Tuning a nanobody against a fibronectin type III-like domain-containing protein

The target is a fibronectin type III-like domain-containing protein from Bacteroidota.

Target sequence: MKCICSKSGAIAQRVSNANPKGNQTIQSSVTLTNNGNYDGAEVVQPYIRDLVGSITRPVKELKGFKKIFLKKGESQKVTFDISPEDLKFYDNNLKYDWEAGEFVVMIGTDSENVTQTKINWTK

Starting nanobody, numbered sequentially along the chain: QWQLVESGGGLVQAGGSLRLSCTASGFTFKILIMGWYRQTAGNEREWVAFILLDGDPNYADSVKGRFTISRDNAKNTVYLQMNSLKPEDTAVYYCAATSFRAERPSWGQGTPVTVSS

All structures and outcomes here are computed predictions, and none has been checked by experiment.

Q: In round 1, what do the nanobody mutations p.Phe27Leu in CDR1 and p.Glu103Val in CDR3 do?

A: The variant ranks about the same, so the starting design remains the template, the best design so far. Neither residue at position 27 holds a steady contact with the target. Val103 keeps the hydrogen bond from Glu103 to target Val59, which runs between backbones and needs no particular side chain. Added contacts, including one with target Pro58, bring no net gain.

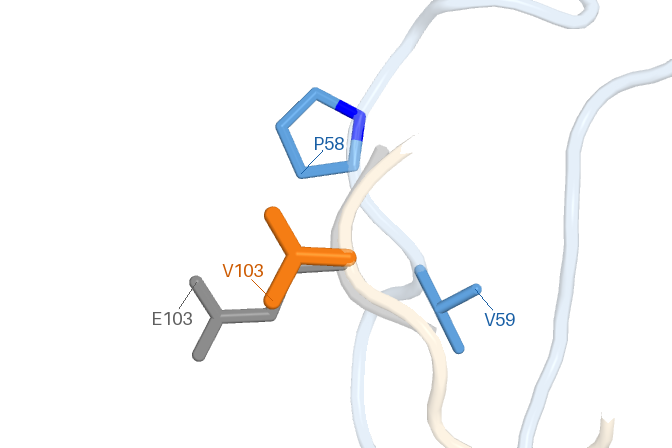
Mutation p.Glu103Val, with the old side chain gray, the new one orange, and target Pro58 and Val59 blue. Only one of the repeated predictions is pictured each time, with dashes for its possible hydrogen bonds; the text goes by what most predictions agree on, which may be fewer bonds.

Q: How does round 2 fare with p.Phe27Arg and p.Ile33Gln, both in CDR1?

A: It ranks worse, and the template stays. Ile33 rests against target Leu51 and Met106, whereas the variant cannot be placed reliably. A polar amide may suit that greasy patch poorly, though Arg27 could share the blame.

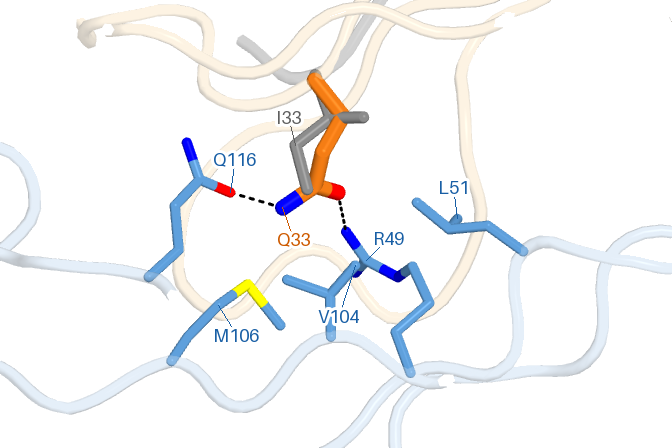
Mutation p.Ile33Gln with target Leu51, Val104 and Met106.

Q: Round 3 pairs p.Thr28Ala in CDR1 with p.Leu52Ile in CDR2. What follows?

A: This is a poorer predicted binder and is set aside. Thr28 only grazes target Glu112, while Leu52 lies against target Gln116 and Lys118. Isoleucine branches closer to the backbone and might fit less well, but no dependable structure shows which mutation matters.

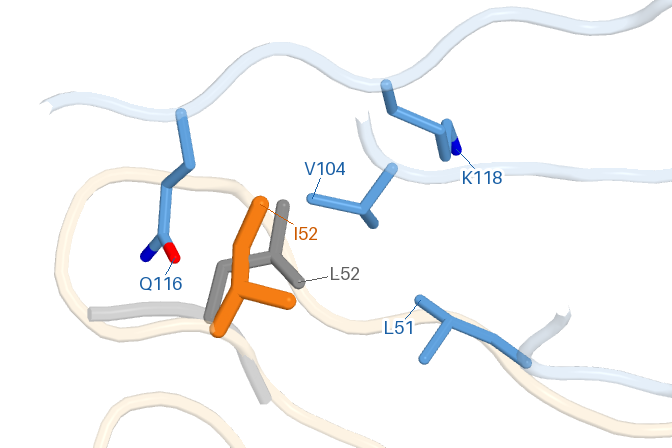
Mutation p.Leu52Ile with target Val104, Gln116 and Lys118.

Q: What happens in round 4, with p.Phe27Asn in CDR1 and p.Arg101Asn in CDR3?

A: The ranking hardly moves, and the template is kept. Arg101 hydrogen-bonds to target Gln45 and leans on target Tyr47; the shorter Asn101 only brushes the surface. Position 27 stays unengaged. New hydrophobic contacts from nanobody Leu32 and Ile33 may offset the loss.

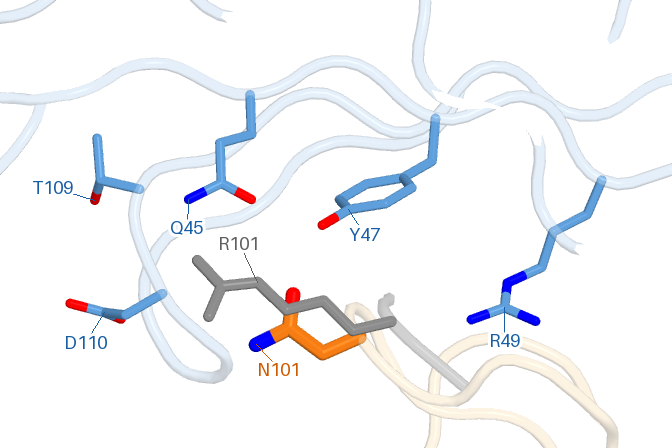
Mutation p.Arg101Asn with target Gln45, Tyr47 and Arg49.

Q: Round 5 brings p.Asp56Ser in CDR2 and p.Phe100Leu in CDR3. How does it compare?

A: By the model it is less likely to bind, so neither mutation is kept. In the template, Asp56 forms a salt bridge with target Lys118, and Phe100 nestles among target Tyr47, Met106, Ile107, Gly108 and Val114. The variant's position is uncertain, and losing either the charge or the ring could be responsible.

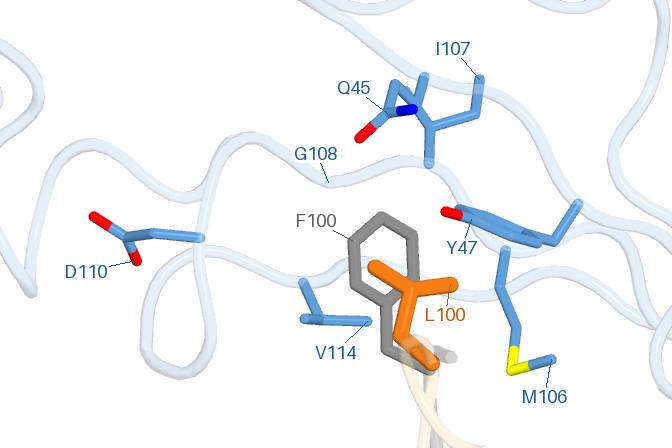
Mutation p.Phe100Leu with target Tyr47, Met106 and Val114.

Q: What does p.Phe100Thr in CDR3 do alone in round 6?

A: The modelled interaction gets weaker, and the template stands. This single mutation is enough to leave the nanobody without a convincing placement. Small, polar threonine probably cannot cover the surface that the ring occupies between target Tyr47 and Val114.

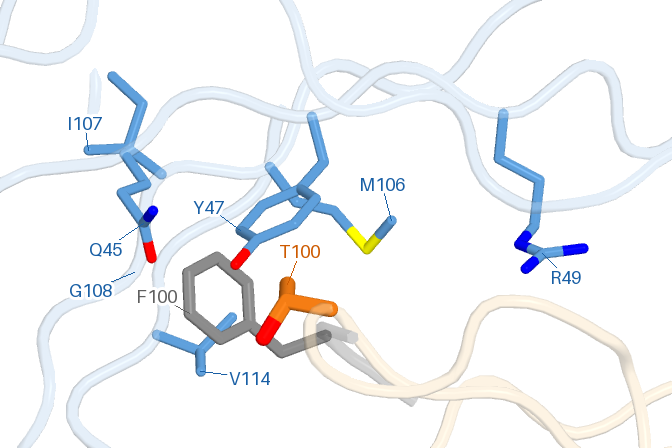
Mutation p.Phe100Thr with target Tyr47, Gly108 and Val114.

Q: And if round 7 combines p.Phe100Thr with its neighbor p.Arg101Gln?

A: The pair also ranks worse than the template and is dropped. Both original side chains touch target Tyr47, and no reliable complex emerges without them. Glutamine can form hydrogen bonds, but it evidently does not make up for the missing ring.

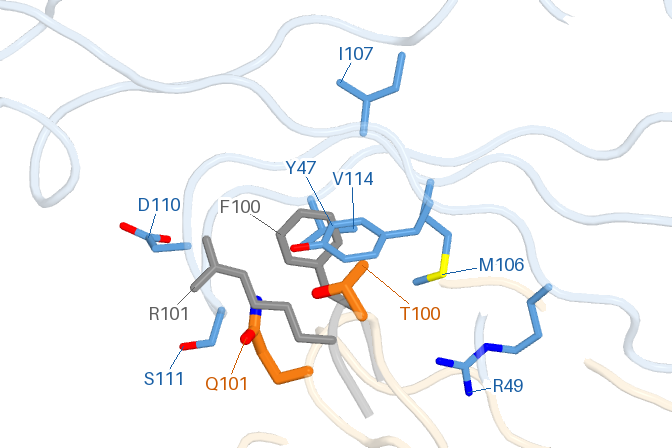
Mutations p.Phe100Thr and p.Arg101Gln with target Tyr47, Arg49 and Met106.

Q: Where do p.Ser99Phe and p.Arg101Tyr, both in CDR3, leave round 8?

A: They give a poorer predicted binder, which is not carried forward. In the template, the backbone of Ser99 hydrogen-bonds to target Arg49, and Arg101 bonds to target Gln45. Extra rings on either side of nanobody Phe100 may crowd the loop, although the variant's placement is too uncertain to tell.

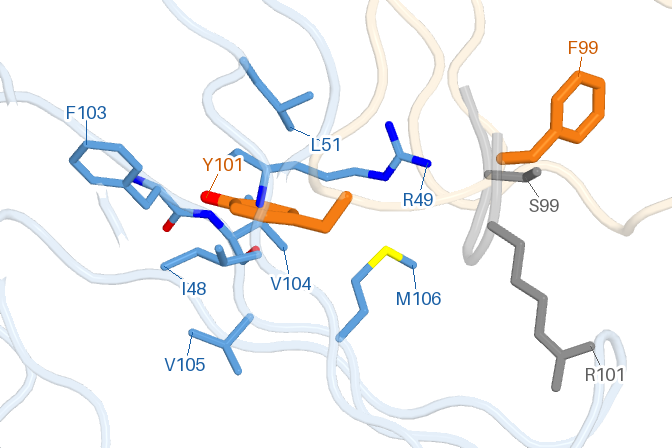
Mutations p.Ser99Phe and p.Arg101Tyr, overlaid on the template's pose, with target Arg49, Leu51 and Met106.

Q: Round 9 makes one mutation, p.Ile31Thr in CDR1. What is the effect?

A: The variant is a better predicted binder and becomes the template. Ile31 simply touches target Ser111, whereas Thr31 hydrogen-bonds to that residue's backbone and contacts target Glu112 and Val114. Threonine keeps a branched shape while adding a hydroxyl, which seems to suit this polar target loop. Nanobody Thr28 also settles against target Glu112, and nanobody Leu52 against target Val104.

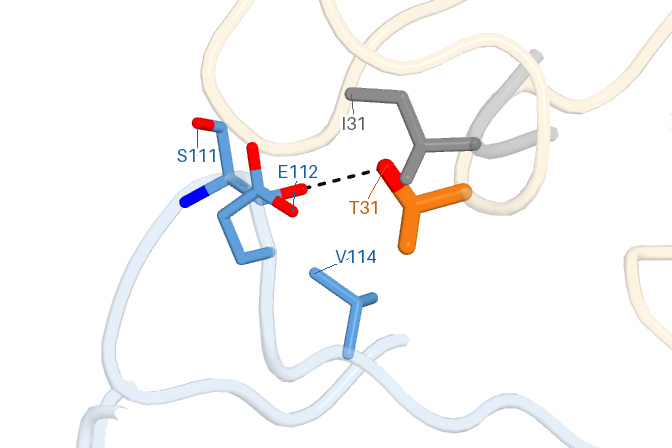
Mutation p.Ile31Thr with target Ser111, Glu112 and Val114.

Q: What comes of p.Leu53Asn in CDR2 and p.Ala102Trp in CDR3 in round 10?

A: The design ranks far worse and is discarded. In the template, Leu53 lies against target Val114 and Gln116, and the backbone of Ala102 bonds to target Arg49. The variant has no trustworthy placement. Tryptophan may be too bulky where the backbone comes so close, but its effect cannot be separated from that of Asn53.

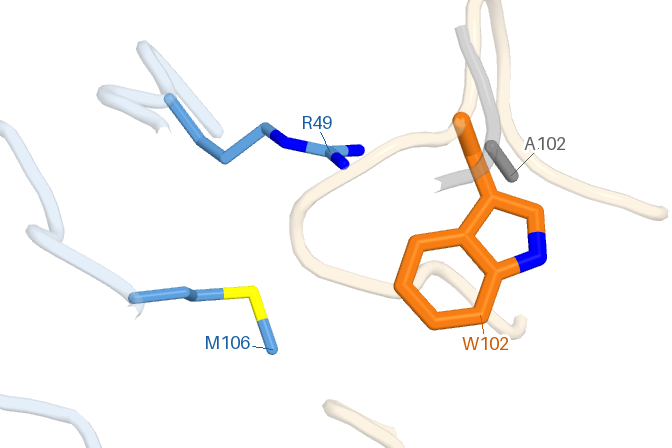
Mutation p.Ala102Trp, overlaid on the template's pose, with target Arg49 and Met106.

Q: Round 11 tries p.Ile33Pro in CDR1 with p.Ser99Ile in CDR3. How does it do?

A: It is far less likely to bind, by the model, and the template holds. Ile33 normally meets target Leu51 and Met106, and Ser99 bonds to target Arg49. Proline restricts the backbone and isoleucine adds bulk, so either might distort its loop, but the predicted complex is too doubtful to say.

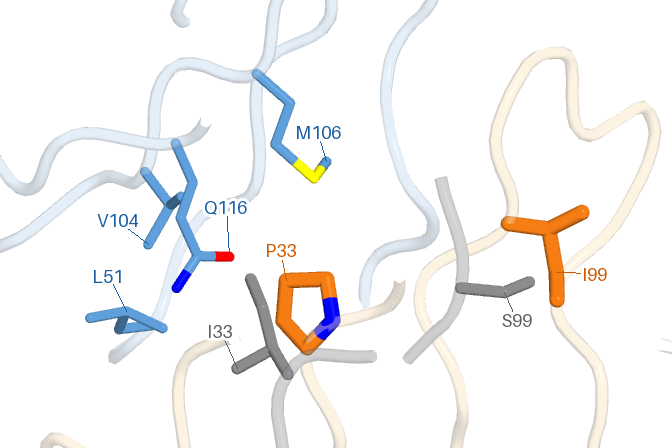
Mutations p.Ile33Pro and p.Ser99Ile with target Leu51, Val104 and Met106.

Q: What about round 12, with p.Thr31Ile in CDR1 and p.Glu103Arg in CDR3?

A: The modelled interaction gets weaker, so the template keeps Thr31. Isoleucine still touches target Ser111 but gives up the hydrogen bond, along with the contacts to target Glu112 and Val114. Arg103 makes a backbone bond to target Val59. Read alongside round 9, this points to position 31 as the likelier cause.

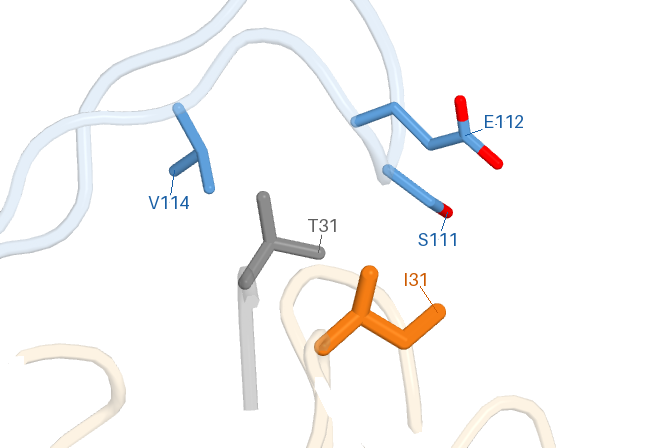
Mutation p.Thr31Ile with target Ser111, Glu112 and Val114.

Q: Round 13 introduces p.Leu53Ser in CDR2 and p.Ala102Ser in CDR3. What results?

A: The design ranks far better, and both mutations enter the template. Where Leu53 only rests on target Val114 and Gln116, Ser53 hydrogen-bonds to that glutamine through both backbone and side chain. Ser102 preserves the backbone bond to target Arg49. Nanobody Thr31 and Ile33 now reach target Gln116 too, and nanobody Lys30 gains a salt bridge with target Glu112. A small polar residue at 53 may let the loops sit closer, though neither serine is tested alone.

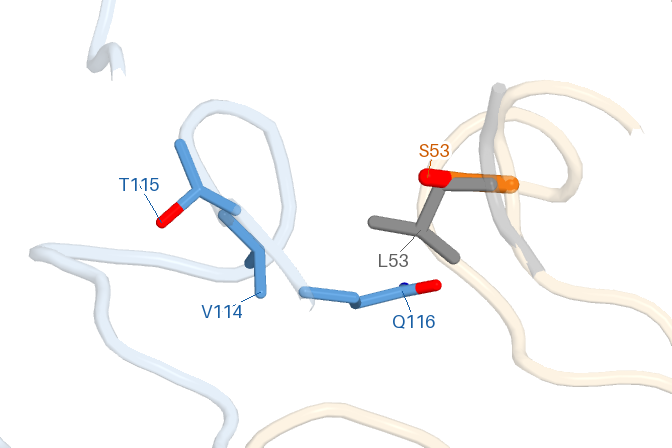
Mutation p.Leu53Ser with target Val114, Thr115 and Gln116.

Q: How do p.Glu103Asp and p.Arg104Phe in CDR3 play out in round 14?

A: The variant is about as likely to bind, by the model, and is not adopted. Asp103 makes a backbone bond to target Val59, and Phe104 touches target Arg57 as well as Pro58, which Arg104 already reaches. Meanwhile nanobody Phe100 loses a backbone bond to target Arg49, so gains and losses may cancel.

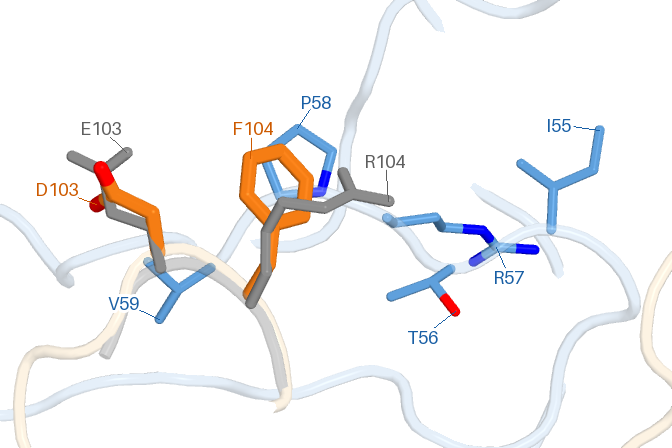
Mutations p.Glu103Asp and p.Arg104Phe with target Arg57, Pro58 and Val59.

Q: What does round 15 yield with p.Asp56Glu in CDR2?

A: It ranks roughly level, leaving the template unchanged. The longer glutamate retains the salt bridge to target Lys118, although nanobody Leu52 loses touch with that lysine. Lysine is flexible, which may explain why either acid serves.

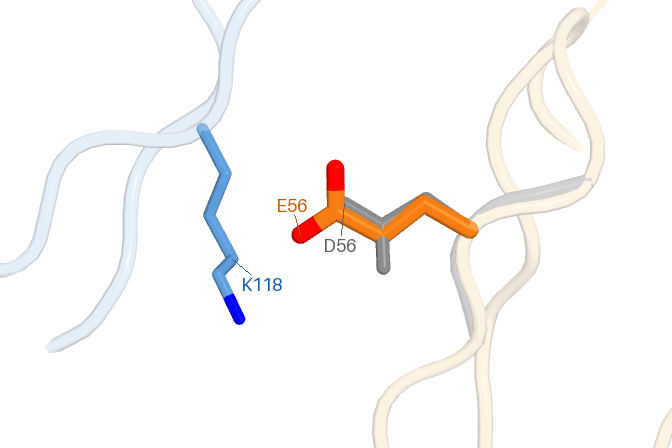
Mutation p.Asp56Glu with target Lys118.

Q: Round 16 joins p.Asn58Glu in CDR2 to p.Phe100Asn in CDR3. Where does it land?

A: It is a far poorer predicted binder and is rejected. The nanobody sits differently on the target. Asn58's hydrogen bonds to target Glu102 and Lys118 vanish, Glu58 merely skims target Ile55 and Asn92, and Asn100 finds no lasting contact. Losing the ring is already costly in round 6, and repulsion between nanobody Glu58 and target Glu102 may add to the cost.

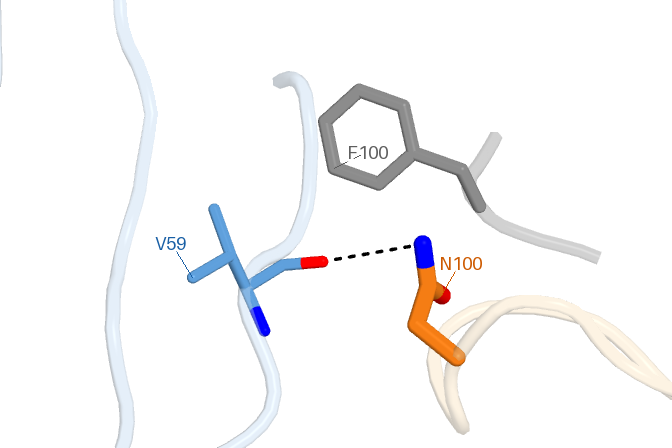
Mutation p.Phe100Asn, with the template overlaid on the variant's pose, and target Val59.

Q: In round 17, what do p.Asn58Ser in CDR2 and p.Ser99Ala in CDR3 do?

A: The modelled interaction gets stronger, and this becomes the template. Ser58 keeps the hydrogen bonds to target Glu102 and Lys118, and Ala99 keeps the backbone bond to target Arg49. Nanobody Phe50 gains contact with target Glu102, and nanobody Leu52 with target Gln116. Smaller side chains may allow a snugger fit, but the credit belongs to the pair.

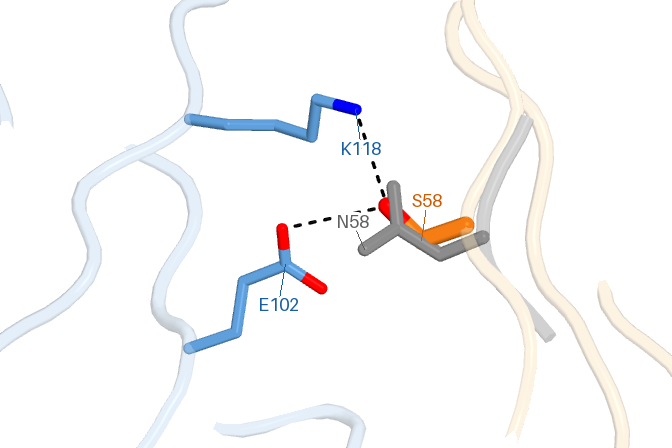
Mutation p.Asn58Ser with target Glu102 and Lys118.

The round 17 design is the best overall and ranks far better than the start. It carries p.Ile31Thr, p.Leu53Ser, p.Asn58Ser, p.Ser99Ala and p.Ala102Ser.

Final sequence: QWQLVESGGGLVQAGGSLRLSCTASGFTFKTLIMGWYRQTAGNEREWVAFILSDGDPSYADSVKGRFTISRDNAKNTVYLQMNSLKPEDTAVYYCAATAFRSERPSWGQGTPVTVSS

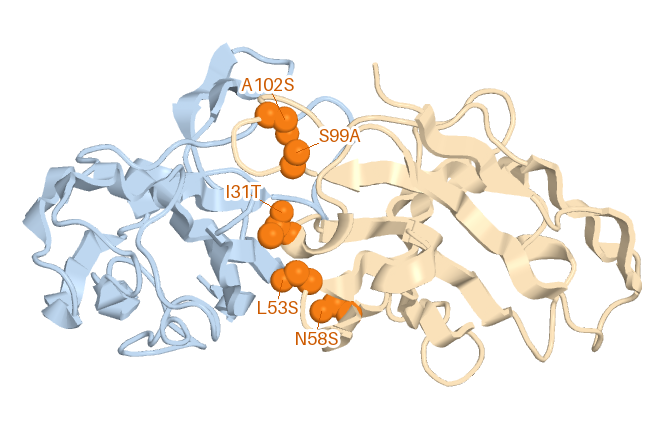
The whole final complex, with the target pale blue, the nanobody pale orange, and side chains that differ from the start as orange spheres.

For this target, the predictions favor a phenylalanine ring at nanobody position 100, lying among target Tyr47, Gly108 and Val114. They favor small residues at 99 and 102, whose backbones bond to target Arg49. Small hydroxyl side chains suit positions 31, 53 and 58, which hydrogen-bond to the target at Ser111, at Gln116, and at Glu102 and Lys118, respectively. The best design also retains hydrophobic Ile33 and Leu52, an acid at 56 facing target Lys118, and framework contacts with target Leu51, Val52 and Ile55.

Nanobody positions 27, 101, 103 and 104 tolerate some substitutions without predicted benefit. The predictions argue most directly against trading Phe100 for a small polar residue or returning isoleucine to 31. From paired mutations only, they also caution against bulk at 99 or 102, glutamine or proline at 33, isoleucine at 52, and glutamate at 58.